# Mutations in a nanobody designed against a Streptomyces DUF2087 protein

The target was a DUF2087 domain-containing protein from Streptomyces.

Target sequence: MSQNTDQPSAAARTHEPSDRTPRGVGDLFSGGRLVAIPRKAARREQLLAHLTETLFAPDREYSEPEVNDALRTVHEDCSALRRYLITSGHLTRTRDGSSYRRATTTR

Its binding site combined a helical stretch with neighbouring loops, offering nonpolar side chains, exposed backbone and some charged groups. The binder was a 117-residue nanobody, and both chains were numbered sequentially.

Starting sequence: QWQLVESGGGLVQAGGSLRLSCTASGFSLRFSSVGWYRQTAGNEREWVAFIALGGIKSYADSVKGRFTISRDNAKNTVYLQMNSLKPEDTAVYYCAARSLYEGGRSWGQGTPVTVSS

Initially, the binder's CDR1 touched target Gly32 and Thr54, CDR2 covered target Leu55 to Ala57, and CDR3 reached target residues including Phe29, His50 and Glu53. All structures and binding effects were computed, not measured. Each variant introduced binder mutations into the running best, and only improvements were carried forward.

## Variant 1: Phe50→Arg

Against the target, Phe50→Arg made for a far worse predicted binder. Binder Phe50 had rested against target Phe56 and Ala57, whereas the variant could not be placed reliably. A charged side chain probably suited this nonpolar patch poorly.

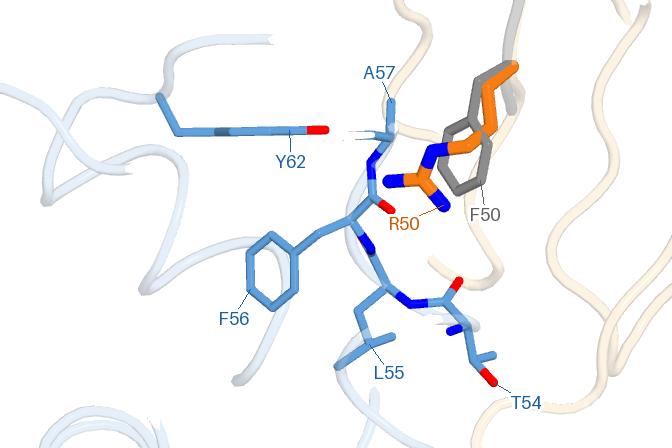
Phe50→Arg laid onto the earlier pose, with the old side chain gray, the new orange, and target residues including Phe56 and Ala57 blue. Only one of the repeated predictions is pictured each time, with dashes for its possible hydrogen bonds; some don't hold up in repeat predictions, and the text doesn't count them.

## Variant 2: Ser33→Arg

Computationally, the binder carrying Ser33→Arg bound much less favorably than the running best. The small CDR1 serine had sat against target Thr54. No dependable pose emerged with arginine, which may have been too long to fit.

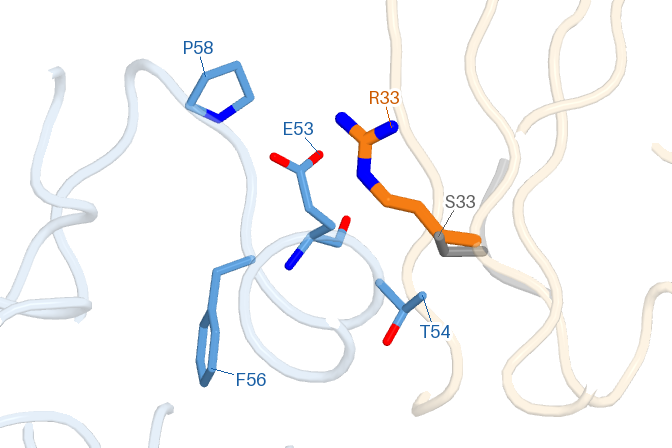
Ser33→Arg with target Glu53, Thr54, Phe56 and Pro58.

## Variant 3: Phe50→Gly

Predicted binding after Phe50→Gly deteriorated sharply. Glycine kept no stable contact where the ring had met target Phe56 and Ala57, and the binder moved, suggesting a need for nonpolar bulk here.

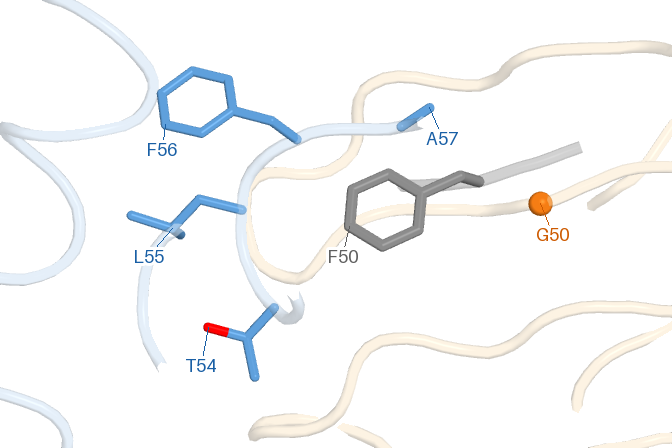
Phe50→Gly with target Thr54 to Ala57.

## Variant 4: Gly54→Ser

With the running best as the baseline, Gly54→Ser lowered predicted affinity. Both residues only grazed target Thr73, so contacts did not explain the loss. Glycine may have permitted a CDR2 backbone shape less accessible to serine.

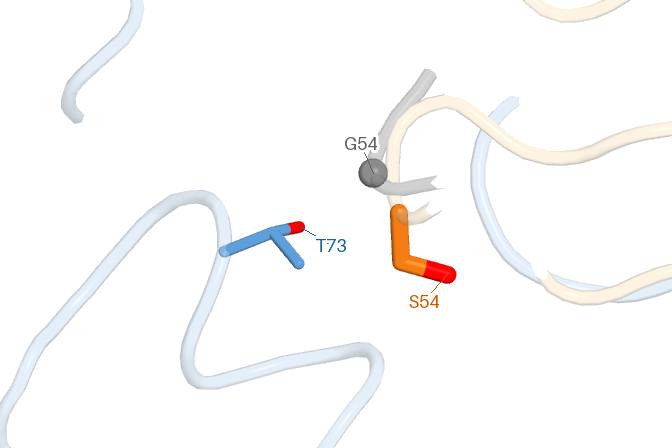
Gly54→Ser with target Thr73.

## Variant 5: Phe50→Trp

Phe50→Trp made for an essentially unchanged predicted binder. The larger ring spanned target Thr54 to Pro58 in a shifted pose, and binder Ser58 gained a hydrogen bond to target Arg60. However, CDR3 lost packing against target Val74 and Phe29, and binder Arg105 approached the like-charged target Arg102. Gains and losses may have cancelled, and phenylalanine was retained.

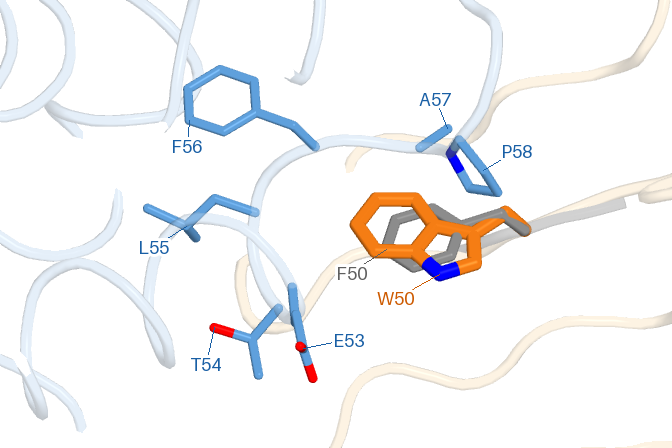
Phe50→Trp with target Glu53 to Pro58.

## Variant 6: Gly103→Pro

Computationally, the binder carrying Gly103→Pro bound more favorably than the running best, and replaced it. This CDR3 position exchanged a backbone hydrogen bond to target Thr21 for packing against target Gly24. Proline may have helped through that contact or by stiffening the loop.

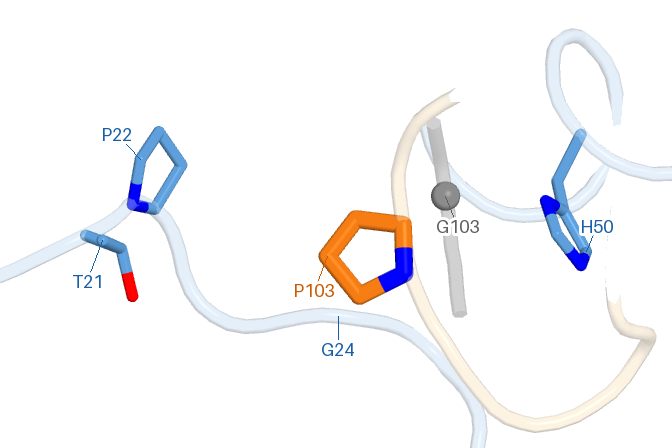
Gly103→Pro with target Thr21, Pro22, Gly24 and His50.

## Variant 7: Phe50→Tyr + Gly54→Ile

Predicted binding after Phe50→Tyr + Gly54→Ile deteriorated greatly. No reliable pose remained. Tyrosine added a hydroxyl to the ring that had met target Phe56 and Ala57, while isoleucine added branched bulk where glycine had brushed target Thr73. Either could have been responsible.

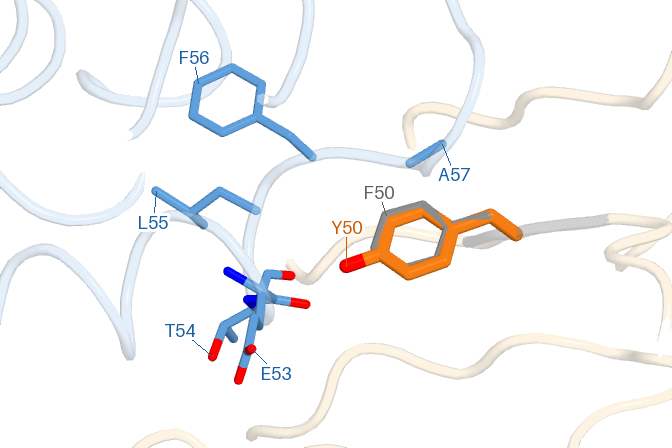
Phe50→Tyr laid onto the earlier pose, with target Glu53 to Ala57.

## Variant 8: Arg98→Lys + Tyr101→Met

Relative to the running best, Arg98→Lys + Tyr101→Met lowered modelled affinity. Lysine preserved the CDR3 salt bridge to target Glu53. Methionine still touched target Phe29 but lost tyrosine's packing on target Gly26 and its hydrogen bonds to the backbone of target Gly31 and Gly32. Those losses offered a plausible cause, although neither mutation was tested alone.

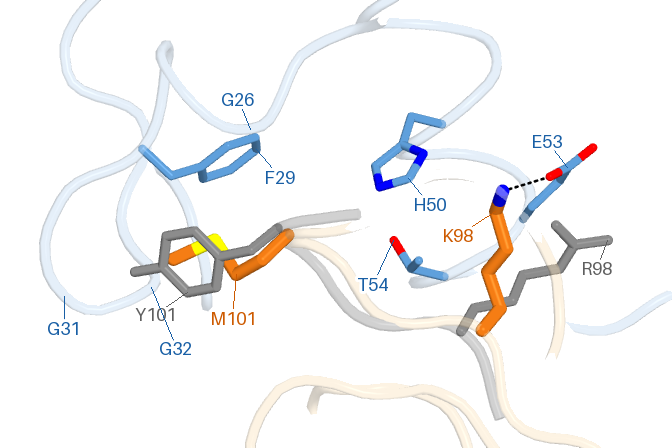
Arg98→Lys + Tyr101→Met with target Gly26, Phe29, Gly31, Gly32 and Glu53.

## Variant 9: Lys57→Thr

Against the target, Lys57→Thr made for a better predicted binder, which became the running best. The CDR2 lysine had skimmed target Arg60, and threonine lightly touched both that residue and target Ala57 in a shifted pose. Removing a positive charge near arginine may have relieved repulsion.

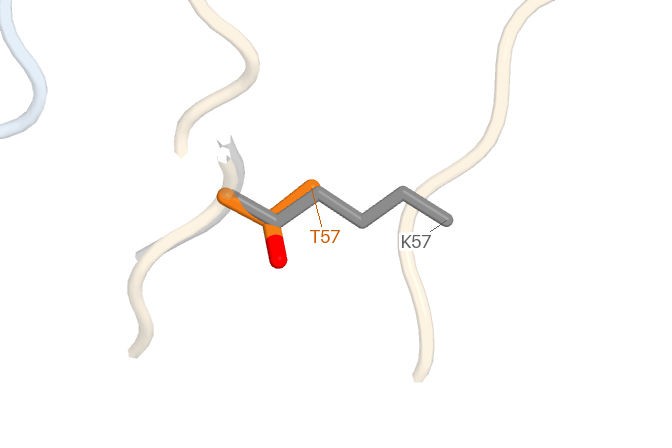
Lys57→Thr, with the old binder laid onto the new pose and no target residue close enough to draw.

## Variant 10: Ser99→Asp + Tyr101→Phe

Computationally, the binder carrying Ser99→Asp + Tyr101→Phe bound comparably to the running best, and was not kept. Aspartate lost serine's backbone hydrogen bond to target His50. Phenylalanine maintained packing on target Gly26 and Phe29, trading the hydrogen bond to target Gly32 for backbone bonds with target Val25 and Gly26. In this shifted pose, the tyrosine hydroxyl appeared dispensable.

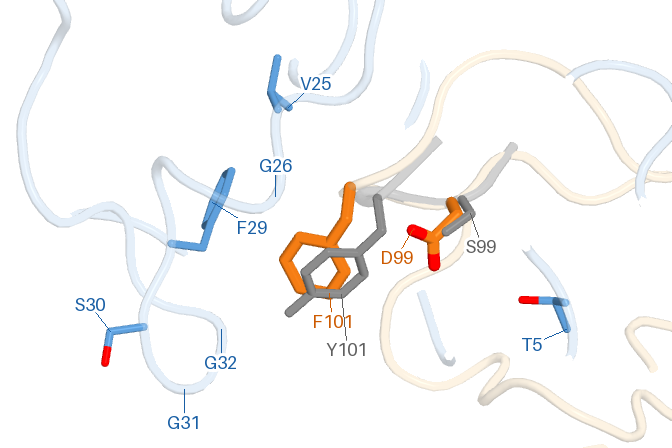
Ser99→Asp + Tyr101→Phe with target Val25, Gly26, Phe29 and Gly32.

## Variant 11: Leu100→Ile + Tyr101→Val

Modelled binding after Leu100→Ile + Tyr101→Val deteriorated severely. As the binder moved, isoleucine stayed on target Phe29 but exchanged target Gly32 and Val74 for His50, Leu51 and Thr54. Valine reached only target Gly26, losing tyrosine's contacts with target Phe29 and Gly32. Removal of the aromatic ring may have contributed.

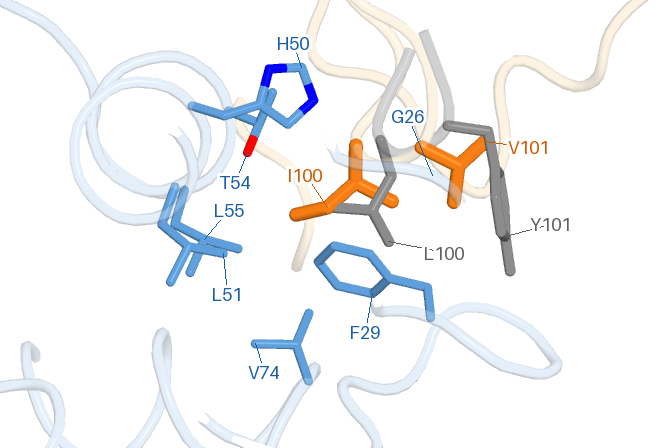
Leu100→Ile + Tyr101→Val with target Gly26, Phe29, His50, Leu51 and Val74.

## Variant 12: Ser33→Gln

With the running best as the baseline, Ser33→Gln lowered predicted affinity. Glutamine still met target Thr54, but the pose shifted and serine's hydrogen bond to the target Glu53 backbone disappeared. The longer side chain probably fitted less well.

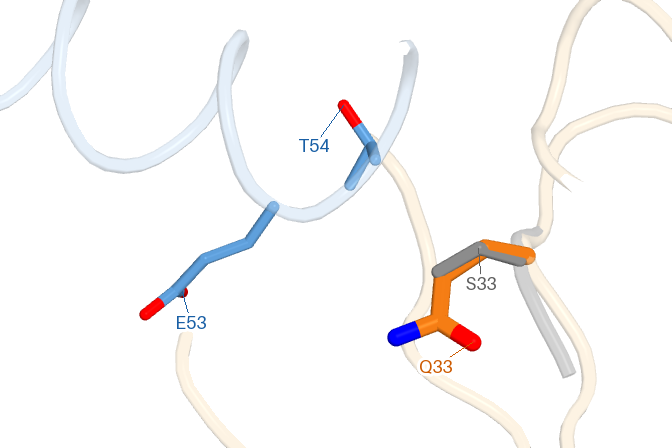
Ser33→Gln with target Glu53 and Thr54.

## Variant 13: Glu102→Ser + Pro103→Gly

Glu102→Ser + Pro103→Gly made for a better predicted binder, and both mutations were carried forward, undoing the earlier proline. Glutamate had grazed target His50, and proline had rested on target Gly24. Their replacements made only light contacts around target Arg23 and Gly24. In the shifted pose, however, binder Phe50 gained packing on target Thr54 and Leu55, as did framework Trp47 on target Ala57. A more flexible CDR3 may have allowed better seating, but neither mutation could be credited alone.

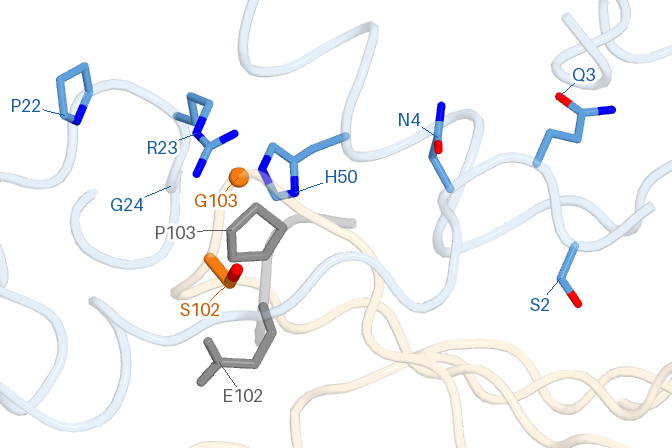
Glu102→Ser + Pro103→Gly with target Arg23, Gly24 and His50.

## Variant 14: Arg98→His

Computationally, the binder carrying Arg98→His bound comparably to the running best. Histidine kept the hydrogen bond to target His50 and contact with target Thr54, while packing replaced the salt bridge to target Glu53. That charge pair therefore seemed nonessential, although arginine was retained.

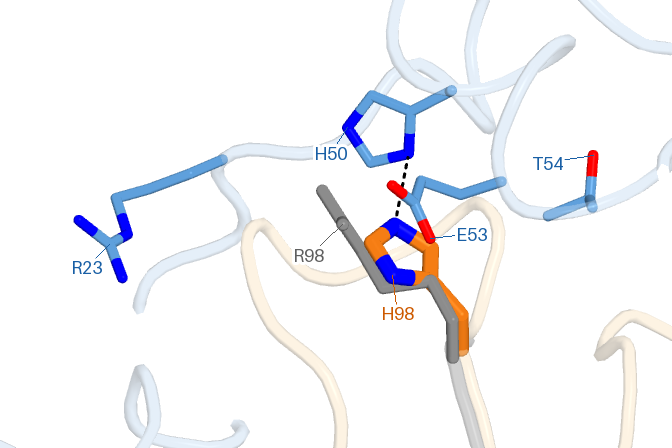
Arg98→His with target His50, Glu53 and Thr54.

## Variant 15: Gly54→Ser

Predicted binding after Gly54→Ser deteriorated greatly in this background. Glycine had lightly touched target Leu55 and Thr73, and serine brushed only the former. The pose shifted, and binder Ile56 lost its packing on target Asp69 and Ala70, consistent with glycine shaping CDR2 for its neighbours.

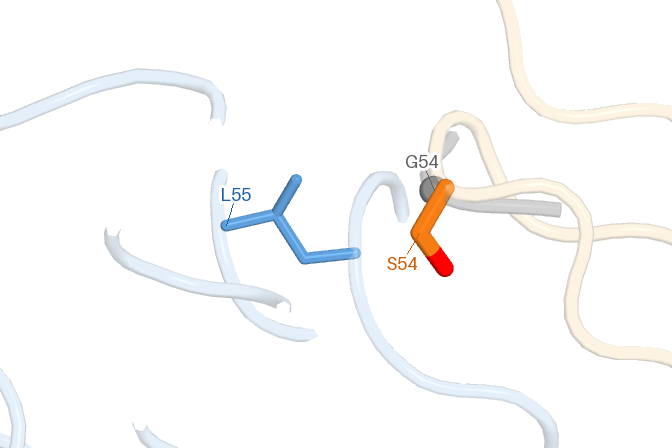
Gly54→Ser with target Leu55, the old binder laid onto the new pose.

## Variant 16: Ser33→Arg + Gly104→Asn

Relative to the running best, Ser33→Arg + Gly104→Asn sharply lowered predicted affinity. Serine had engaged target Glu53 and Thr54, while glycine had lacked a stable contact. The variant could not be positioned reliably, as with Ser33→Arg alone, making arginine the likelier cause.

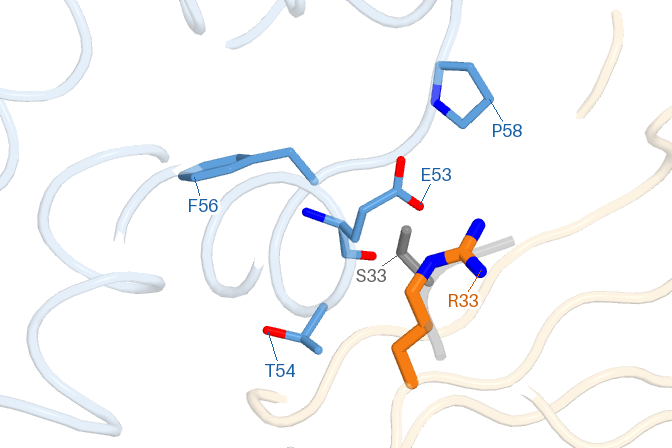
Ser33→Arg with target Glu53, Thr54, Phe56 and Pro58.

## Variant 17: Leu100→Ile

Against the target, Leu100→Ile made for a roughly unchanged predicted binder, and leucine stayed. Isoleucine preserved the backbone hydrogen bonds with target Val25 and Gly26 and packing on target Phe29, adding packing on target Gly26 and His50. This tolerance pointed toward Tyr101→Val as the problem in variant 11, although the backgrounds differed.

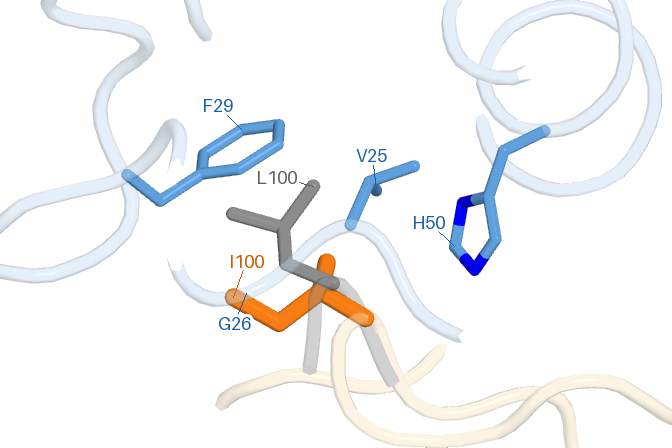
Leu100→Ile with target Val25, Gly26, Phe29 and His50.

## Variant 18: Ser33→Pro

Computationally, the binder carrying Ser33→Pro bound far less favorably than the running best. Proline, which cannot donate a hydrogen bond, touched target Thr54 but lost the bond to the target Glu53 backbone. The pose shifted, and binder Arg105 lost its salt bridge to that glutamate. Backbone strain may also have contributed.

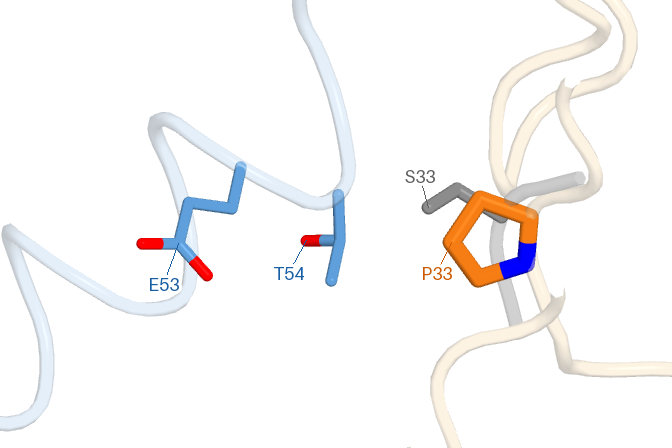
Ser33→Pro with target Glu53 and Thr54.

## Final design: Lys57→Thr + Glu102→Ser

Variant 13 was the overall best, with far better predicted binding than the start. Its net mutations were Lys57→Thr + Glu102→Ser, and its interface was modelled with confidence.

Final sequence: QWQLVESGGGLVQAGGSLRLSCTASGFSLRFSSVGWYRQTAGNEREWVAFIALGGITSYADSVKGRFTISRDNAKNTVYLQMNSLKPEDTAVYYCAARSLYSGGRSWGQGTPVTVSS

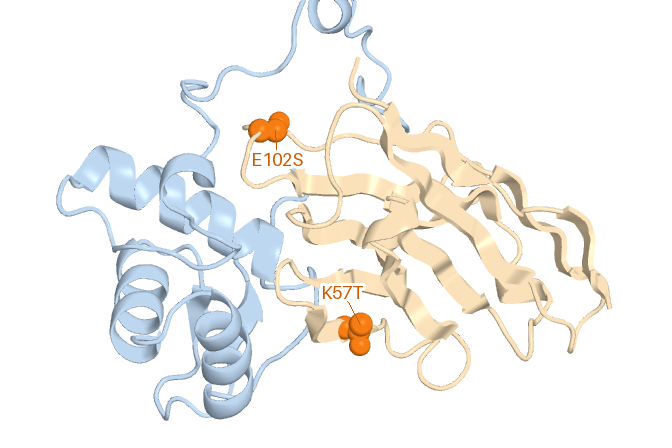
The final complex, with the target pale blue, the binder pale orange and side chains differing from the start as orange spheres.

## What the predictions favored

The predictions favored phenylalanine or tryptophan at binder position 50, covering target Thr54 to Ala57, and a small hydrogen-bond donor, serine, at binder position 33 beside target Glu53 and Thr54. In CDR2, they preferred glycine at 54 and threonine over lysine at 57.

In CDR3, arginine or histidine at 98 suited target His50 and Glu53. Leucine or isoleucine at 100 met target Phe29 and paired with the backbone of target Val25 and Gly26. Paired mutations suggested, less directly, an aromatic residue at binder position 101 and serine followed by glycine at 102 and 103, although proline at 103 had helped beside binder Glu102.

The binder substitutions to avoid, according to the predictions, were arginine or glycine at 50, long side chains or proline at 33, even a side chain as small as serine at 54, and probably loss of the ring at 101.